A glutamate on one helix of a Paenibacillus response regulator stands out at this site, ringed by the hydroxyl groups of a designed nanobody. Both the complexes and the binding outcomes described here are computed predictions, not measurements.

Target sequence: MEAGIHREFPTMSKKINENINVALVDRDSEWCCRFAKLLETETDIHLINTSATKEEAVRASLQLDVDVVVVNATLQPSGCDGLDATKDILAKKDVPVITVASSADPEVIVEAITVGAVNFISKADM

Starting nanobody: EVQLVESGGGLVQAGGSLRLSCAASGRDDSVSYTGWFRQAPGKERTFVARISLSSGSTYYADSVKGRFTISRDNAKNTVYLQMNSLKPEDTAIYYCAASSLPGPFEGWDYWGQGTQVTVSS

This is the structural model for those sequences.
């Protein structure tokens, strides 16, 4: 689990020898805490914000020095508000977005890439 | 429950330094971060800095980078904010906060009562 973090967060060409600031968008607080602990094993990657709604995510992405956004595809039990959050963020800021989801459902993967995510991660692989 | 008590505020001339302390008491095993916020007169509370209690990783607001340093002493359950090169615009009530997750805008569960910092020109 730990060794794969740098594969998922490629080097930002504009940030030579600097920390990489990550914003996470997910309603599952226990998973958010696991993700935060995973990133804390790295000296150069930092979780600087967590958001539970797309409105919070957009605000954080615009107001903070965020280098990459990790977005859960499903922010509501019955919907894919995370993919809408991805569209809204990318409409306003040129930042890499990585989608996470509980399973690697091909329809979700295709939709994530269609809305502009640069990568997809299954929570089961983490 | 966690209780947070700030100390170390006061009056200082521009260019000077202060060190704030945030002493934590009580228990909540889910708390993993301590942060500092400030509220200037007539303004909304804004983020200053935070530190992970487990790893020591830090994040600072742009307005204080290079001037302020957040640190921790886990044995004393205390987090410090060393404020150097103080400016009149740093005048504010400084609040300590704690949470399980980082987030300058949301998710801070516990707050102290604040300590006044006044920087005179």

With each chain numbered sequentially, not by an antibody scheme, that glutamate is target E40. It accepts hydrogen bonds from binder Y33 in CDR1 and S52, S54 and S55 in CDR2, while CDR3 lies against the target strand from L47 to T50. Each mutant carries swaps in the binder and is compared with the template, the best design so far.

Does Y33E with G103A weaken or strengthen the predicted grip?

Result: It weakens it. Binder Y33 bonds to target E40 and G103 skims the strand, but the mutant cannot be placed reliably. A glutamate facing E40 may be repelled, though either swap could be responsible.

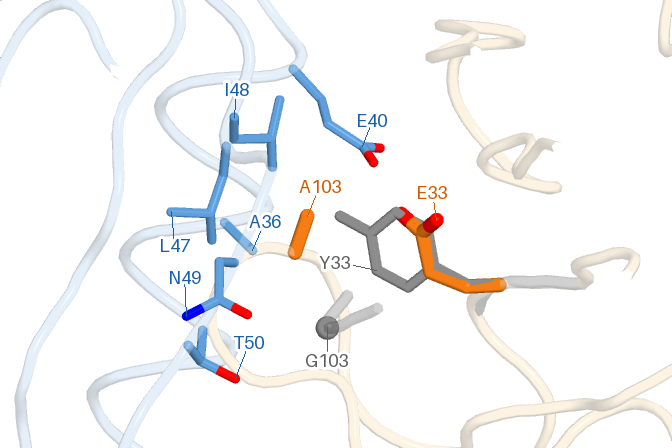
Y33E and G103A, overlaid on the template's pose near target E40 and I48, with old side chains gray, new ones orange and target residues blue. Dashes in these pictures mark polar contacts in a single prediction; the discussion ignores those that don't recur across predictions.

What is your verdict on P102V with E106R: a help, a hindrance, or neither?

Result: A predicted hindrance. In the template, P102 pairs its backbone with target T50, and E106 forms a salt bridge with target R59. The mutant's pose is uncertain; losing proline's rigidity or reversing the charge beside R59 might be the cost.

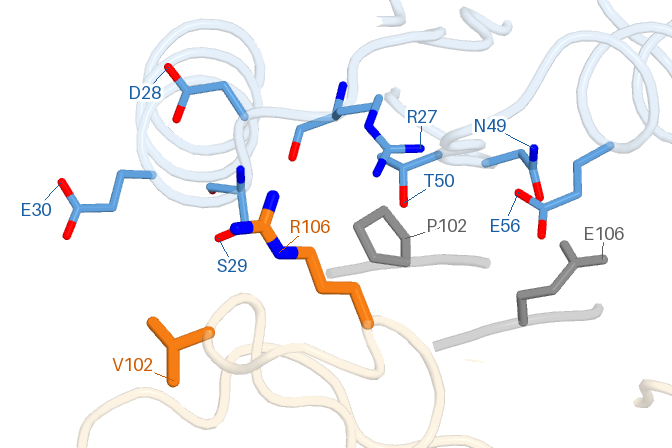
P102V and E106R, overlaid on the template's pose near target N49, T50 and E56.

What consequence does S57H have for binding?

Result: Predicted binding becomes stronger. The serine only grazes target E40 and H46, whereas the histidine rests against H46 and hydrogen-bonds to it. The larger polar ring probably spans a gap that serine leaves open. S57H joins the template.

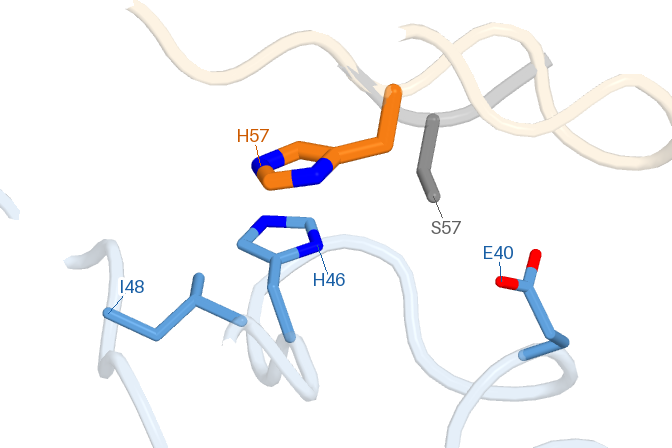
S57H beside target E40, H46 and I48.

How would Y33W with S55L change the interaction?

Result: It is expected to weaken it. Binder Y33, only brushing target E40 in this template, becomes a tryptophan lying against target I48, and L55 cannot keep serine's bond to E40. The pose shifts: binder R50 changes partners along the strand, and S52 and H57 lose hydrogen bonds. Greasy bulk seems a poor substitute for hydroxyls here.

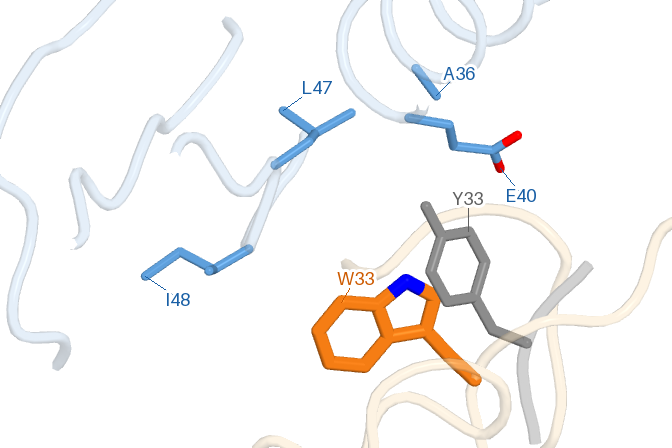
Y33W among target A36, E40, L47 and I48.

Could S52R with F105Y weaken the interaction?

Result: Yes, that is the prediction. Binder R52 turns a hydrogen bond with target E40 into a salt bridge. Y105 gains a hydrogen bond to target Q63 but gives up phenylalanine's contact with target A60 and L64. The new polar links may not repay the lost hydrophobic packing.

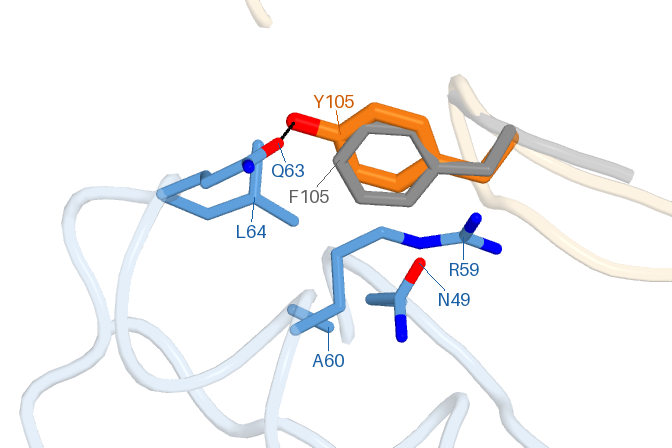
F105Y beside target R59, A60, Q63 and L64.

Does L101Y with G103A loosen or tighten the modelled grip?

Result: It loosens it. Binder L101 nestles against target C32, C33 and T50; tyrosine keeps C32 but reaches toward target R27 and S29. A103 adds contact with the strand, yet the pose moves, and binder S52 loses target E40 while P102 leaves target I48. Local gains apparently cost fit elsewhere.

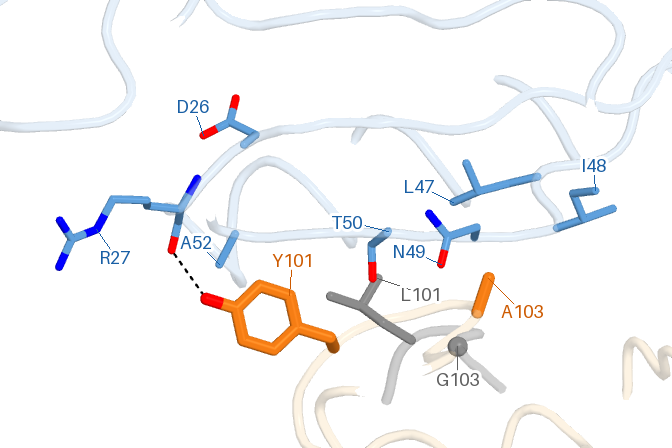
L101Y and G103A near target R27, I48, T50 and A52.

Is L101H with G103V a help, a hindrance, or neither?

Result: A large predicted hindrance. With no trustworthy pose, the new contacts are unknown. Histidine may be too polar for leucine's place by target C32 and C33, and branched valine may crowd the strand that glycine just skirts.

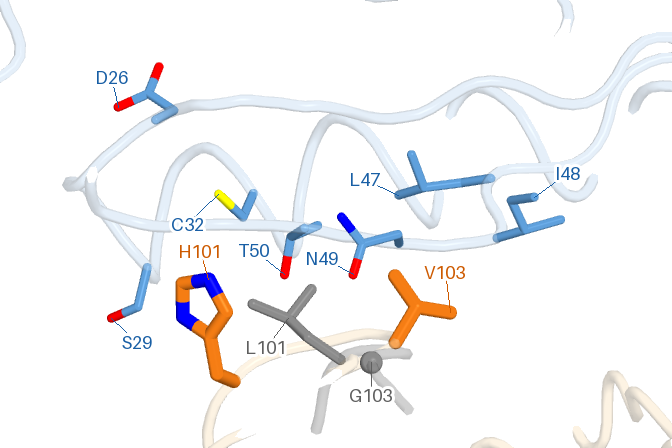
L101H and G103V near target C32, I48, N49 and T50.

What does S100R with G107D do to binding?

Result: Computed binding becomes stronger. Binder S100 hardly reaches target C33, but arginine lies along it and forms a salt bridge with target E30. Elsewhere, binder E106 gains a hydrogen bond to target T50, and H57 loses its bond to target H46. Position 107 makes no lasting contact either way, so arginine is the likelier contributor, though it is not tested alone. Both swaps enter the template.

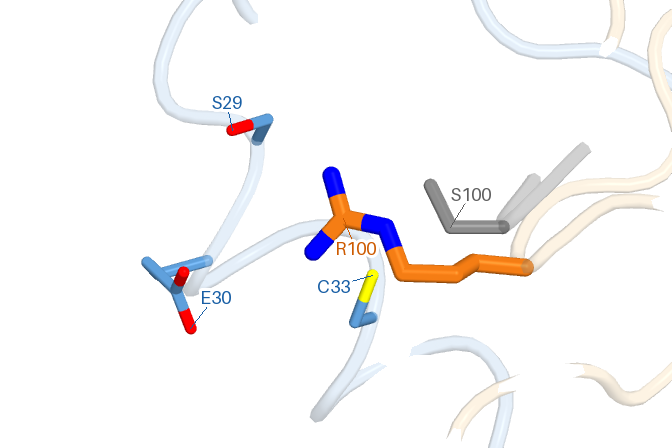
S100R beside target S29, E30 and C33.

How would L101Y with G103P change the interaction?

Result: It is predicted to weaken it greatly. Binder Y101 keeps leucine's partners and adds target S29, while P103, like glycine, scarcely meets the strand. However, binder R100 loses both target E30 and C33. A bulkier or stiffer loop may pull that arginine out of place.

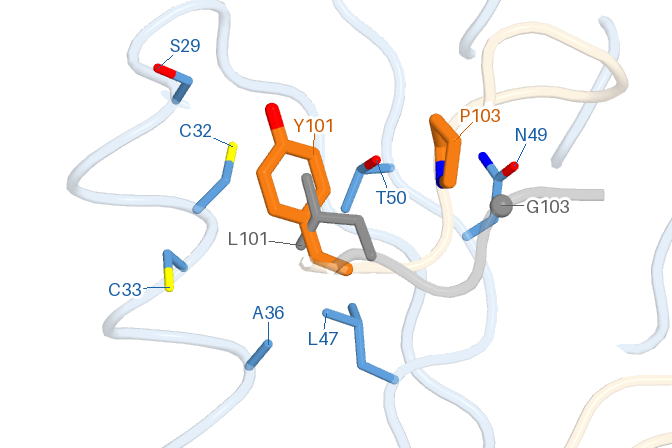
L101Y and G103P near target S29, C32, C33 and T50.

Could S52Y with L101R weaken the interaction?

Result: Yes, the predicted loss is large. The template has S52 bonded to target E40 and L101 against the target cysteines; the mutant has no dependable pose. Tyrosine could overfill the serine's space, and arginine could bring charge to a largely nonpolar patch.

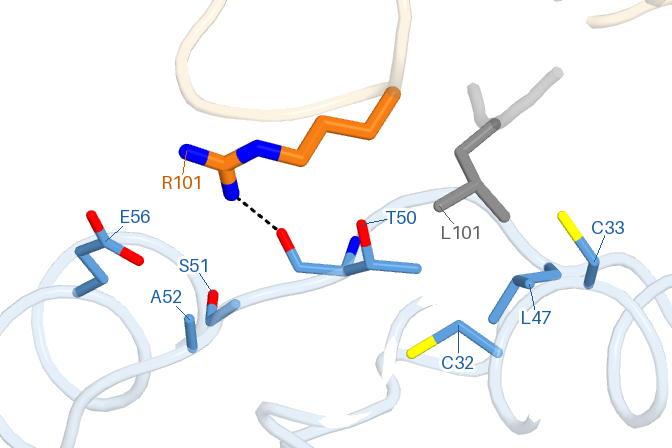
L101R among target C32, C33, T50 and E56.

Does Y59N weaken or strengthen the predicted grip?

Result: It weakens it sharply. Binder Y59 lies against target I48 and D65 and hydrogen-bonds to the D65 backbone. The shorter asparagine retains only I48, and binder Y33, S52 and S55 all lose their bonds to target E40. This suggests that the tyrosine helps seat the neighboring loops.

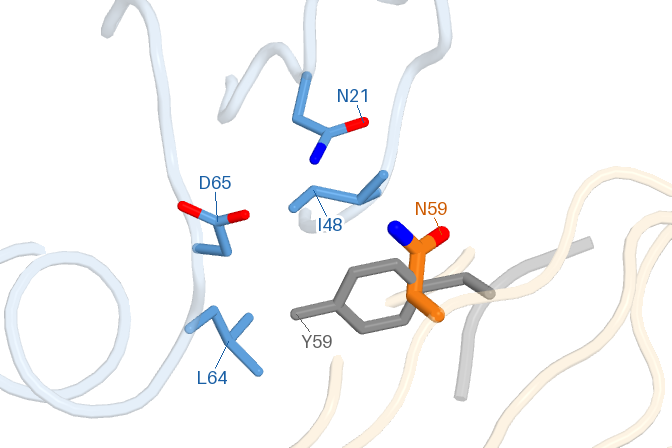
Y59N beside target N21, I48, L64 and D65.

What is your verdict on Y59I: a help, a hindrance, or neither?

Result: A predicted hindrance. Isoleucine also keeps target I48 and loses D65, but the bonds to E40 survive. A hydrophobic side chain seems to stand in better than asparagine, though it lacks tyrosine's reach and hydroxyl.

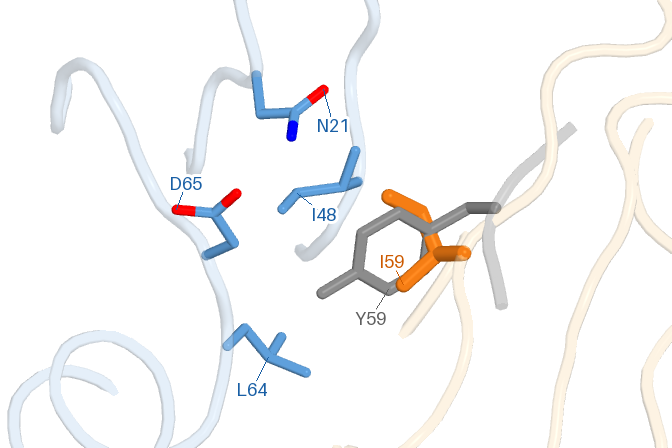
Y59I beside target N21, I48, L64 and D65.

What consequence does Y33M with S54R have for binding?

Result: Modelled binding becomes much weaker. Both swaps remove hydroxyls bonded to target E40. Arginine could in principle pair with that glutamate, but no reliable pose emerges, so disruption of the hydrogen-bond network remains an inference.

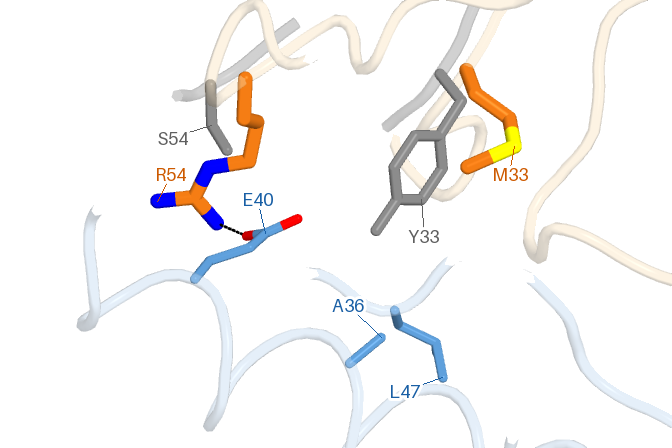
Y33M and S54R near target A36, E40 and L47.

How would L53W with P104A change the interaction?

Result: It is expected to strengthen it. Binder P104 rests on target N49 and L64; alanine keeps L64 and hydrogen-bonds to N49 through its backbone, plausibly using the amide hydrogen that proline lacks. Binder S55 and P102 gain backbone bonds to target E40 and T50, respectively, although E106 loses its bond to T50. Position 53 has no steady contact before or after, so contacts cannot explain any part it plays. Both swaps are kept.

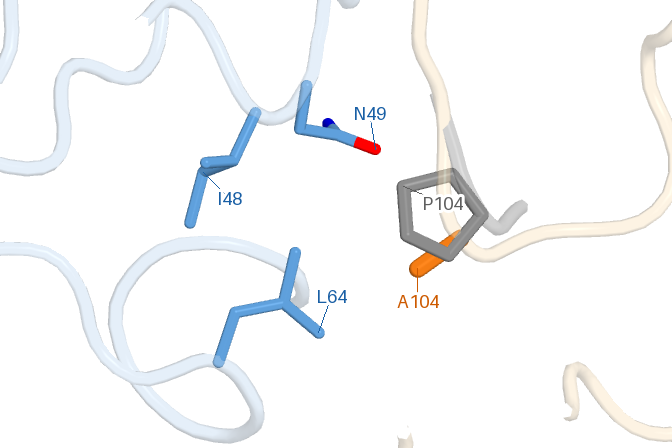
P104A beside target I48, N49 and L64.

Could P102M with F105E weaken the interaction?

Result: Yes, severely, by the prediction. Binder P102 holds the target strand, and F105 sits against target N49, R59, A60 and L64. The mutant cannot be positioned with confidence. Methionine may relax the loop's shape, while glutamate puts a charge where an aromatic ring covers hydrophobic surface.

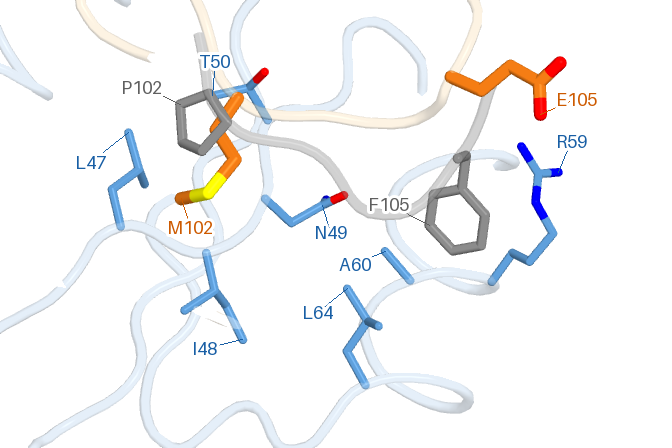
P102M and F105E near target L47, T50, R59 and L64.

The best design overall carries L53W, S57H, S100R, P104A and G107D. Its interface is confidently modelled, and it is predicted to bind far better than the starting nanobody.

Final sequence: EVQLVESGGGLVQAGGSLRLSCAASGRDDSVSYTGWFRQAPGKERTFVARISWSSGHTYYADSVKGRFTISRDNAKNTVYLQMNSLKPEDTAIYYCAASRLPGAFEDWDYWGQGTQVTVSS

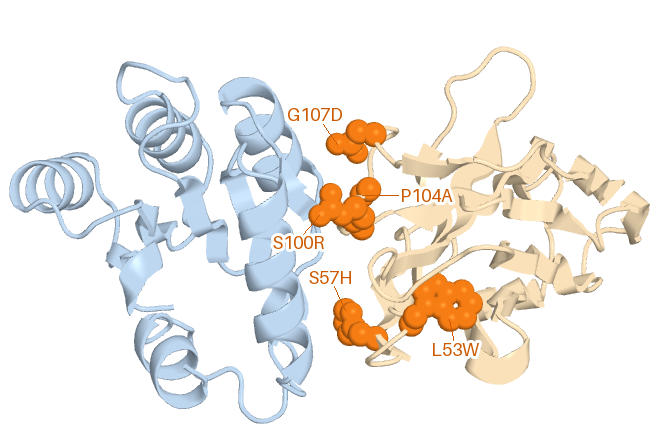
The whole final complex, with the target pale blue, the binder pale orange and side chains that differ from the start as orange spheres.

So what does this target want? Around its E40, the predictions favor hydroxyl donors: tyrosine at binder position 33 and serines at 52, 54 and 55. Nearby, they favor binder R50 bonding to the target L47 backbone, H57 against target H46, and Y59 spanning target I48 and D65. Positions 57 and 59 have the clearest evidence, since each is swapped alone.

In CDR3, the predictions favor a long positive side chain at 100 for target E30, leucine at 101 for the target cysteines, proline at 102 against the strand, and glycine at 103. Alanine at 104 offers its backbone to target N49, and phenylalanine at 105 covers target A60 and L64. The predictions disfavor shortening Y59 and, on the evidence of paired swaps, replacing the hydroxyls around target E40, enlarging position 103, or putting polar or charged groups at 101 and 105.